Biochemist: The target is a chemotaxis protein, with this sequence: MKIIAQILSGTDITTATKDRDGRKVTTGQVKLLTTDPSQIIDVAITEEQVTAGYHGMLKTIAGKGPTEFMVEYRNGSFGDDNGRHRQFNGFRLVDLPASVQNAKA

The starting nanobody, numbered sequentially along its chain, is: EVQLLESGGGEVQPGGSLRLSCAASGFTFSKYWMSWYRQAPGKQREWVSTINPGGATFYAESVKGRFTISRDNAKNTLYLQMSSLRAEDTAVYYCARLGIDRSGRPTPNGIVWGQGTLVTVKP

Predicted complex (target, then binder):
């Protein structure tokens, strides 16, 4: 879905590396300030998107006011290989904002 | 066949400069987002810089202000000008092409990698 939101600061874009079953996985997160209502939402940046540099590219629009973001709310659960049942809920980034994709020199 | 061939690596003193080149073939170079990555010994490959088809540039914080990415679409060549080099910049540097989806937009899927060129900054 499309939302109007902004990134307030480059520090609202973070990455974390976790060890998952012997493999290191680096994912990211960006905090978006929404309008109507005004609230902070956490949006996940996937491993593949971090590999592509999306977290660094998003920093170029930090502090530049509201723009359109494409996000997807995910809700689900799964069992891992260790028999643990895990629940996940939250937004993920679908695409770079058009303001980033269409940037020119 | 898509090919990316890096060159320009070598040994350099701290504070020195190098220019890396990546010759691209087998695809329409001007349509793709192009990137540099690096991998230091014992480390994960990390993103360094990206340039989009329109010439906009993006940098990792660790290299911002010291490295400059550029492209020459007429020569199908990607460049990385590195200056103020430090020991921590020692790595194999990889040219990469980001994937595109059915709409021609960049996607993190389908990255094509070059073979790499070694940059060594002597202690």
């Amino acid at each position: 879905m499309k939302i109007i939101a902004q990134i307030l600061s480059g520090t609202d874009i973070t990455t974390a590396t976790k060890d998952r079953d012997g493999r290191k996985v680096t994912t990211g997160q960006v905090k978006l300030l929404t309008t109507d209502p005004s609230q902070i939402i956490d949006v996940a940046i996937t491993e593949e998107q971090v590999t592509a540099g999306y977290h660094g590219m998003l920093k170029t629009i930090a502090g530049k006011g509201p723009t359109e973001f494409m996000v997807e709310y995910r809700n689900g659960s799964f069992g891992d290989d260790n028999g643990r049942h895990r629940q996940f809920n939250g937004f993920r980034l679908v695409d770079l904002p058009a303001s980033v994709q269409n940037a020119k020199a | 066949e898509v090919q990316l061939l890096e060159s320009g690596g070598g040994e350099v003193q701290p504070g020195g400069s190098l220019r890396l080149s990546c010759a691209a073939s087998g695809f329409t170079f001007s349509k793709y987002w192009m990137s540099w990555y690096r991998q230091a010994p014992g480390k994960q490959r990390e993103w360094v810089s990206t340039i989009n088809p329109g010439g906009a540039t993006f940098y990792a914080e660790s290299v911002k202000g010291r490295f400059t990415i550029s492209r020459d679409n007429a020569k199908n060549t990607l460049y990385l000008q590195m200056s103020s080099l430090r020991a921590e910049d020692t790595a194999v540097y990889y040219c990469a092409r980001l994937g595109i989806d059915r709409s021609g937009r960049p996607t993190p899927n389908g990255i094509v990698w070059g073979q790499g060129t070694l940059v060594t900054v002597k202690p």

Structural biologist: The structures and binding outcomes here are all predictions, with no measurements behind them.

Biochemist: With the starting nanobody as our template, does T50W plus P108Q impair binding?

Structural biologist: Yes, predicted binding is severely impaired. In the template, T50 in CDR2 rests against target M57, and P108 in CDR3 against target E48 and Q49. The new design cannot be placed reliably on the target. Tryptophan may crowd the interface and losing proline may loosen the loop, but their effects cannot be separated.

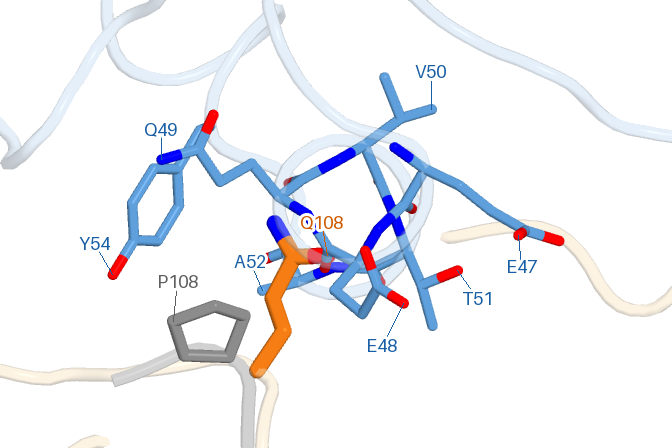
P108Q laid onto the template's pose, with the old side chain gray, the new one orange and target residues, including E48 and Q49, blue. Here and below, any dashes link polar atoms that lie close in one sampled model; some don't hold up in repeat predictions, and the text doesn't count them.

Biochemist: What would you expect from G55N together with A56V?

Structural biologist: Expect much weaker binding. Both lie in CDR2, where G55 grazes target A105 and A56 sits against target A103 and K104. No dependable binding mode emerges. There may be little room for larger residues beside the target's tail.

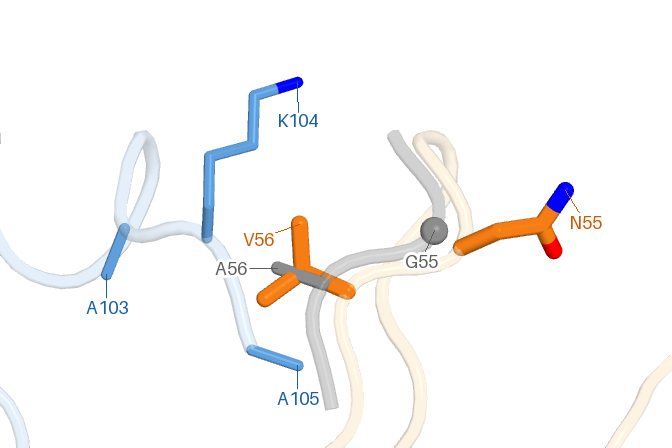
G55N and A56V beside target A103, K104 and A105.

Biochemist: Claim: the T50M design binds better than the template. Agree or disagree?

Structural biologist: Disagree; it is predicted to bind far worse. The complex is too uncertain to show what replaces the threonine's contact with target M57. Methionine could suit such a hydrophobic neighbour, so its length may be the problem.

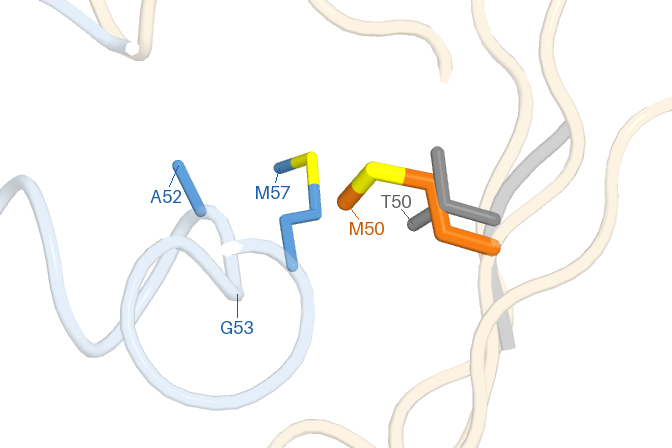
T50M with target A52, G53 and M57.

Biochemist: Hypothetically, would G55P make binding worse or better?

Structural biologist: Worse, by prediction. Where glycine only brushes target A105, proline makes a backbone hydrogen bond with it, so the contacts don't explain the loss. Perhaps the ring restricts a turn that needs glycine's freedom.

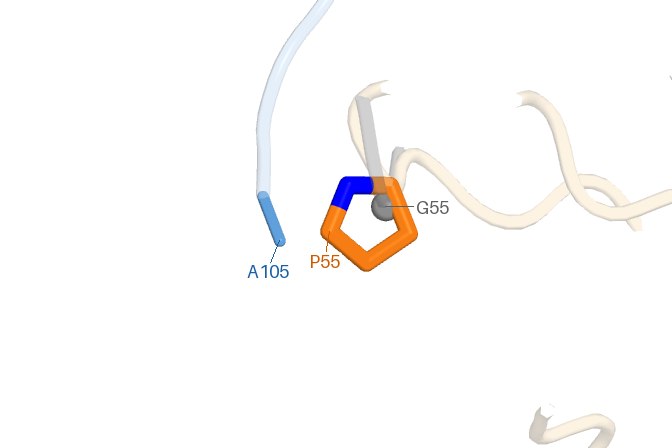
G55P next to target A105.

Biochemist: Is T50D with R105I predicted to strengthen or weaken binding?

Structural biologist: To weaken it greatly. Template R105, in CDR3, forms a salt bridge with target D95 and leans on target Q101. This design has no trustworthy placement. Isoleucine cannot form that bridge, and aspartate may bury a charge beside target M57; either could hurt.

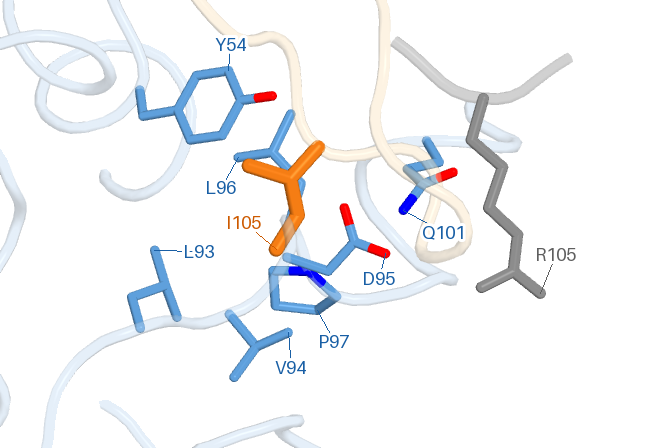
R105I laid onto the template's pose, near target D95, L96 and Q101.

Biochemist: Does G55I impair binding?

Structural biologist: Yes, modelled binding is impaired. Isoleucine lies against target A105 more fully than glycine does, yet the added contact doesn't pay. As with proline, I suspect the loop prefers a backbone shape that comes easily to glycine.

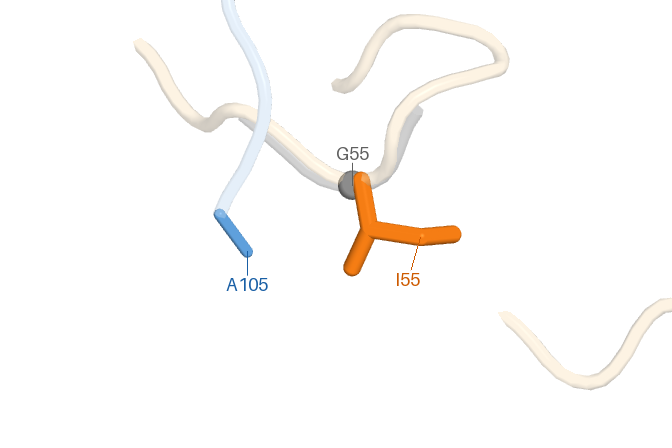
G55I next to target A105.

Biochemist: What would you expect from R105T?

Structural biologist: Expect weaker binding. Threonine still touches target D95 and Q101, and hydrogen-bonds to the latter, but the salt bridge is gone. Binder P108 also loses contact with target Q49. A short neutral side chain seems a poor substitute for arginine's reach and charge.

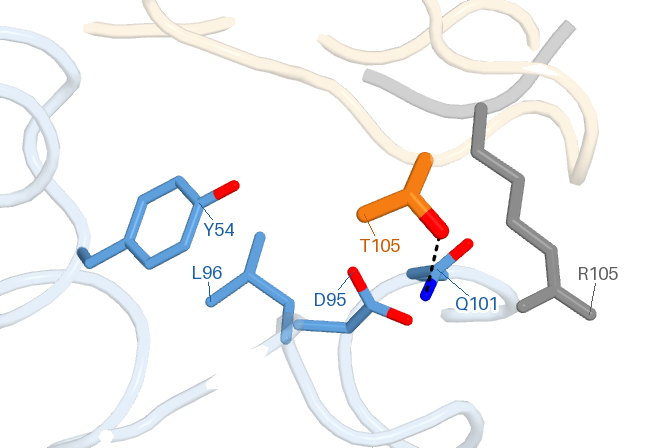
R105T with target Y54, D95, L96 and Q101.

Biochemist: Claim: the W33Y design binds better than the template. Agree or disagree?

Structural biologist: Disagree; its computed binding is worse. W33, in CDR1, spans target M57, L96 and Q101. Tyrosine stays against M57 and hydrogen-bonds to the Q101 backbone, but no longer reaches L96. Tryptophan's broader ring probably covers this largely hydrophobic patch better.

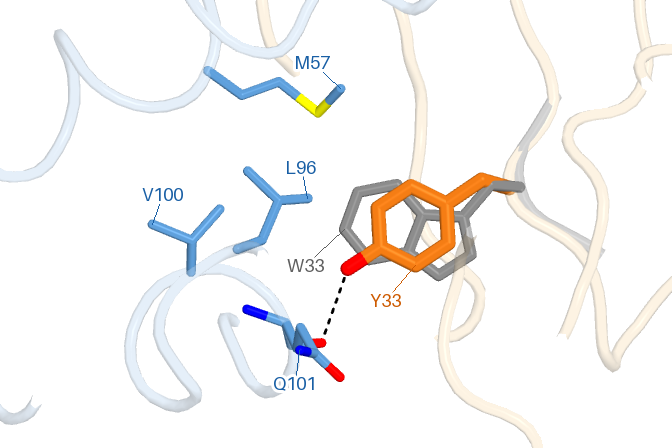
W33Y among target M57, L96, V100 and Q101.

Biochemist: Would F58Y make binding worse or better?

Structural biologist: Far worse, in the prediction. F58, in CDR2, nestles among target M57, T60 and V100, and with tyrosine no convincing complex appears. The only addition is a hydroxyl, which may lack room or a hydrogen-bond partner in that mostly nonpolar spot.

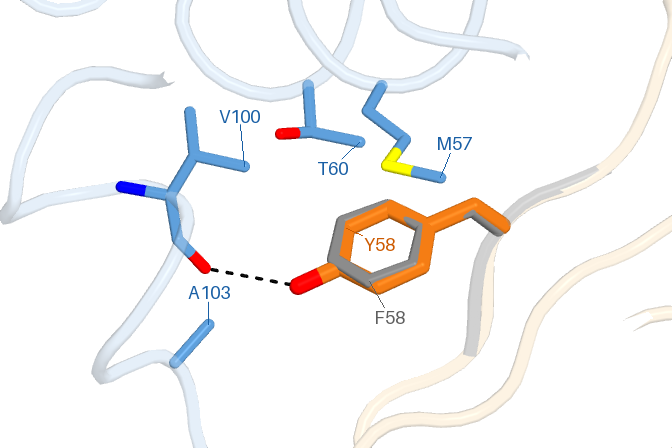
F58Y with target M57, T60, V100 and A103.

Biochemist: Is T50N predicted to strengthen or weaken binding?

Structural biologist: To weaken it sharply. The nanobody's position is too uncertain to read new contacts. Asparagine is close to threonine in size but lacks its methyl group, so the fit against target M57 may depend on shape and polarity as well as bulk.

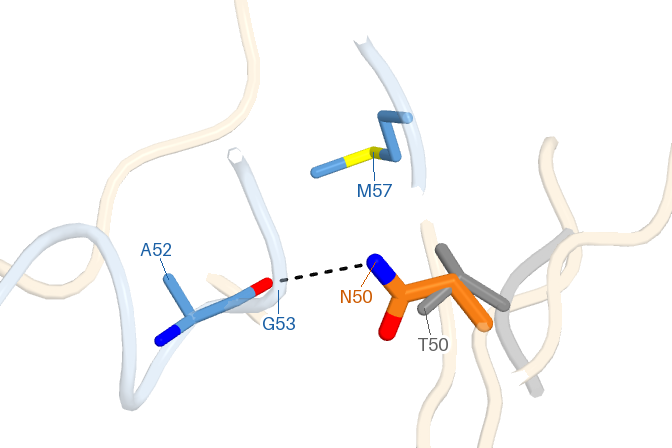
T50N with target A52, G53 and M57.

Biochemist: Does G54N impair binding?

Structural biologist: No, it improves predicted binding. This CDR2 position keeps its backbone hydrogen bond with target A105, and the new side chain settles against target K104, plausibly steadying the target's tail. The template now carries G54N.

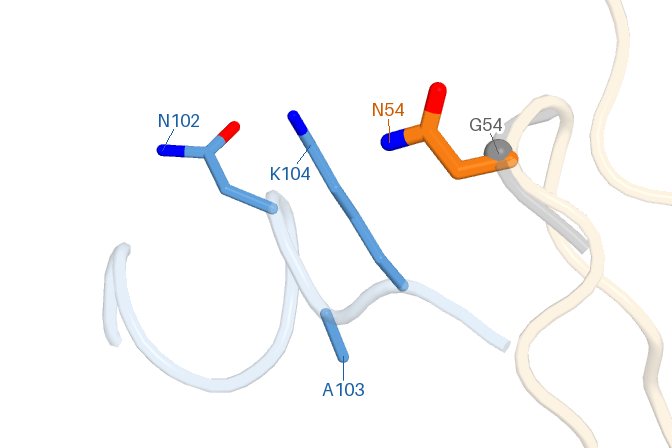
G54N beside target N102, A103 and K104.

Biochemist: What would you expect from P108N?

Structural biologist: Expect much weaker binding. Proline lies against the target helix around Q49 and Y54, whereas the asparagine design finds no reliable position. The ring probably supplies both a compact contact surface and stiffness for CDR3, which a flexible polar residue would not.

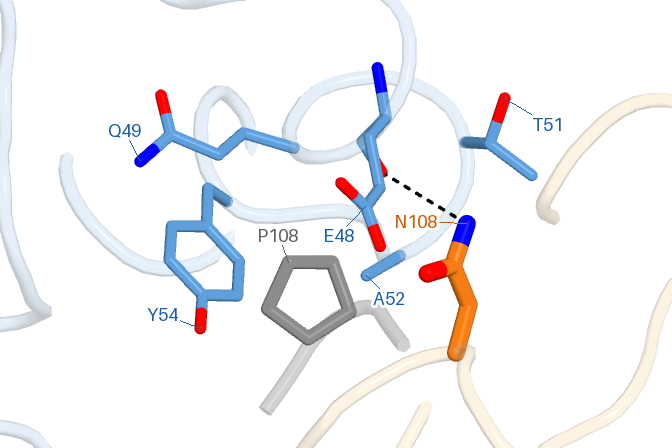
P108N near target E48, Q49, A52 and Y54.

Biochemist: Claim: A56T with P108A binds better than the template. Agree or disagree?

Structural biologist: Disagree; it is predicted to bind far worse. Template A56 meets the target's tail and P108 its helix, but the new contacts are unresolved. Branching at binder position 56 or losing the proline could be responsible, and this pair doesn't tell us which.

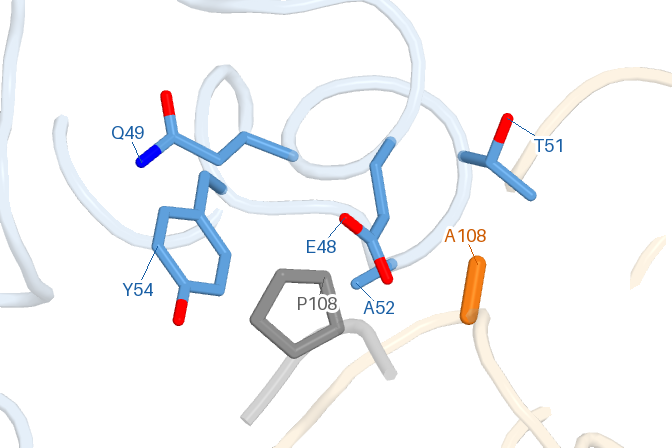
P108A near target E48, Q49, A52 and Y54.

Biochemist: Hypothetically, would N109T make binding worse or better?

Structural biologist: Better, as modelled. N109, in CDR3, has no consistent contact with the target, and threonine only skims target E48. That hardly explains the gain, though a branched residue might help shape the loop. N109T joins G54N in the template.

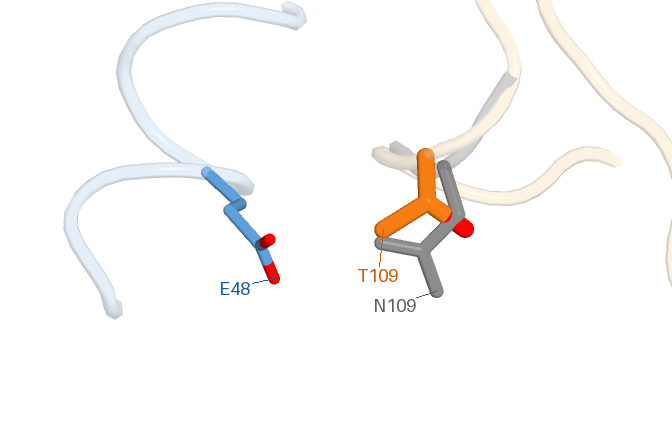
N109T beside target E48.

Biochemist: On this template, is R105T predicted to strengthen or weaken binding?

Structural biologist: To weaken it greatly. Here arginine contacts target Q101 without showing the salt bridge, and threonine keeps that contact and adds a hydrogen bond. However, binder D101 now sits near target D95, bringing negative charges together, and binder P108 shifts from target Q49 and Y54 to A52. Arginine may therefore help by offsetting charge and keeping CDR3 seated.

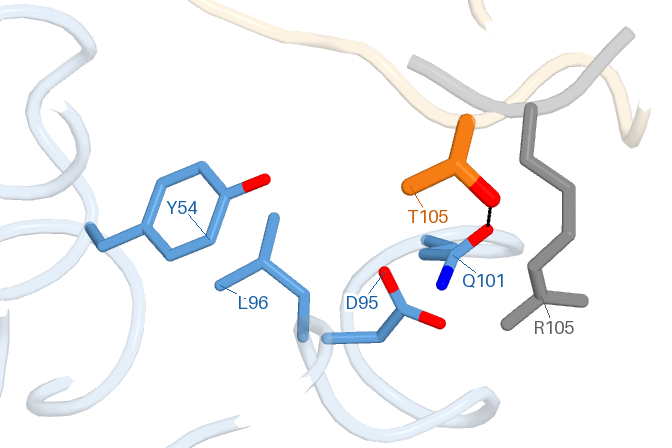
R105T with target Y54, D95, L96 and Q101.

Biochemist: Does N54R together with P106V impair binding?

Structural biologist: No, predicted binding improves. Arginine keeps the contacts with target K104 and A105, and also lies along target N102, hydrogen-bonding to its backbone. In CDR3, valine retains proline's backbone hydrogen bond to target Y54, adds one to target Q101, and moves its packing from Q101 to Y54. Unlike proline, it has a backbone NH to offer. Binder W33 loses touch with target L96, and binder W47 with target M57. Both mutations enter the template, though this design alone cannot divide the credit.

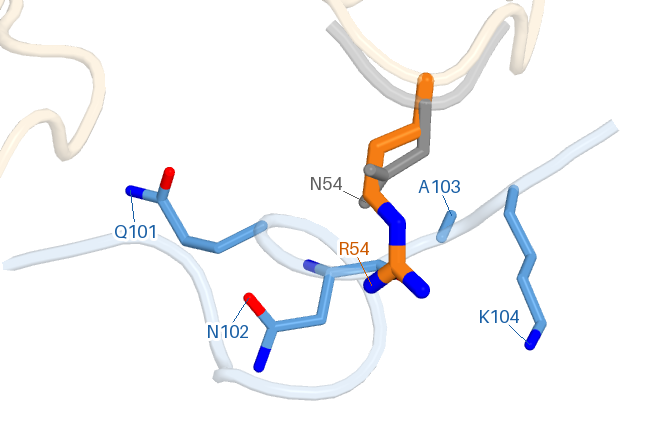
N54R beside target Q101, N102, A103 and K104.

Biochemist: What would you expect from R54G?

Structural biologist: Expect roughly unchanged binding. Glycine gives up the contacts with target N102 and K104 but keeps the backbone hydrogen bond with target A105. The arginine side chain seems dispensable here, which suggests that P106V supplies the previous gain. The template keeps R54.

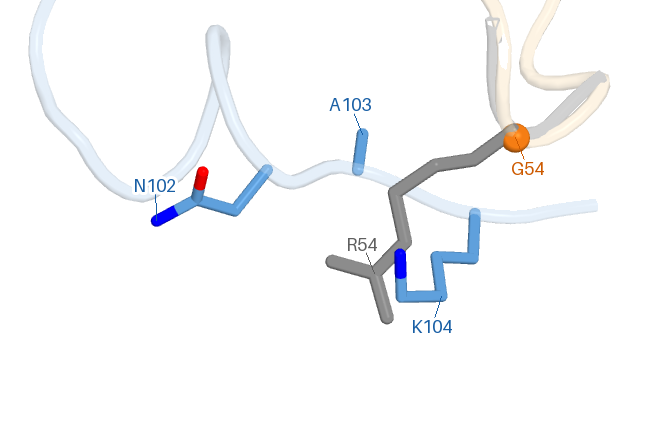
R54G beside target N102, A103 and K104.

Biochemist: Which design comes out best overall?

Structural biologist: The one carrying G54R, P106V and N109T relative to the start. It is predicted to bind far better than the starting nanobody, with a confidently modelled interface. Its sequence is: EVQLLESGGGEVQPGGSLRLSCAASGFTFSKYWMSWYRQAPGKQREWVSTINPRGATFYAESVKGRFTISRDNAKNTLYLQMSSLRAEDTAVYYCARLGIDRSGRVTPTGIVWGQGTLVTVKP

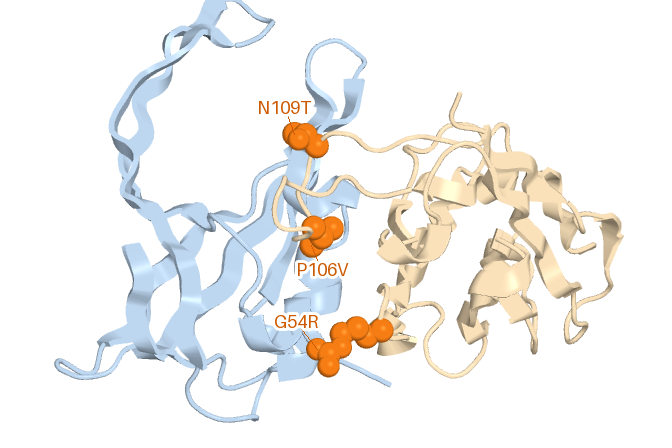
The whole final complex, with the target pale blue, the binder pale orange and the side chains that differ from the start as orange spheres.

Biochemist: So what does this target want from a binder?

Structural biologist: The predictions favor a close fit around target M57, with tryptophan at binder position 33, threonine at 50 and phenylalanine at 58. They argue against tyrosine in place of either aromatic, and against longer or more polar residues at 50.

Along the target's tail, they favor backbone hydrogen bonding and a flexible glycine at binder position 55, rather than proline or isoleucine. Alanine looks safest at 56, although its replacements appear only alongside other mutations. Binder position 54 is more forgiving, bonding to target A105 as glycine, asparagine or arginine.

In CDR3, they favor arginine at 105 near target D95, valine at 106 with its backbone bonded to target Y54 and Q101, proline at 108 against the target helix, and threonine at 109. Binder framework residues Y37, Q44, W47, E61 and W113 also meet the target, but no design varies them. For predicted binding, avoid giving up the binder's R105 or P108, and don't assume that an extra hydrogen bond makes up for lost packing, charge or loop shape.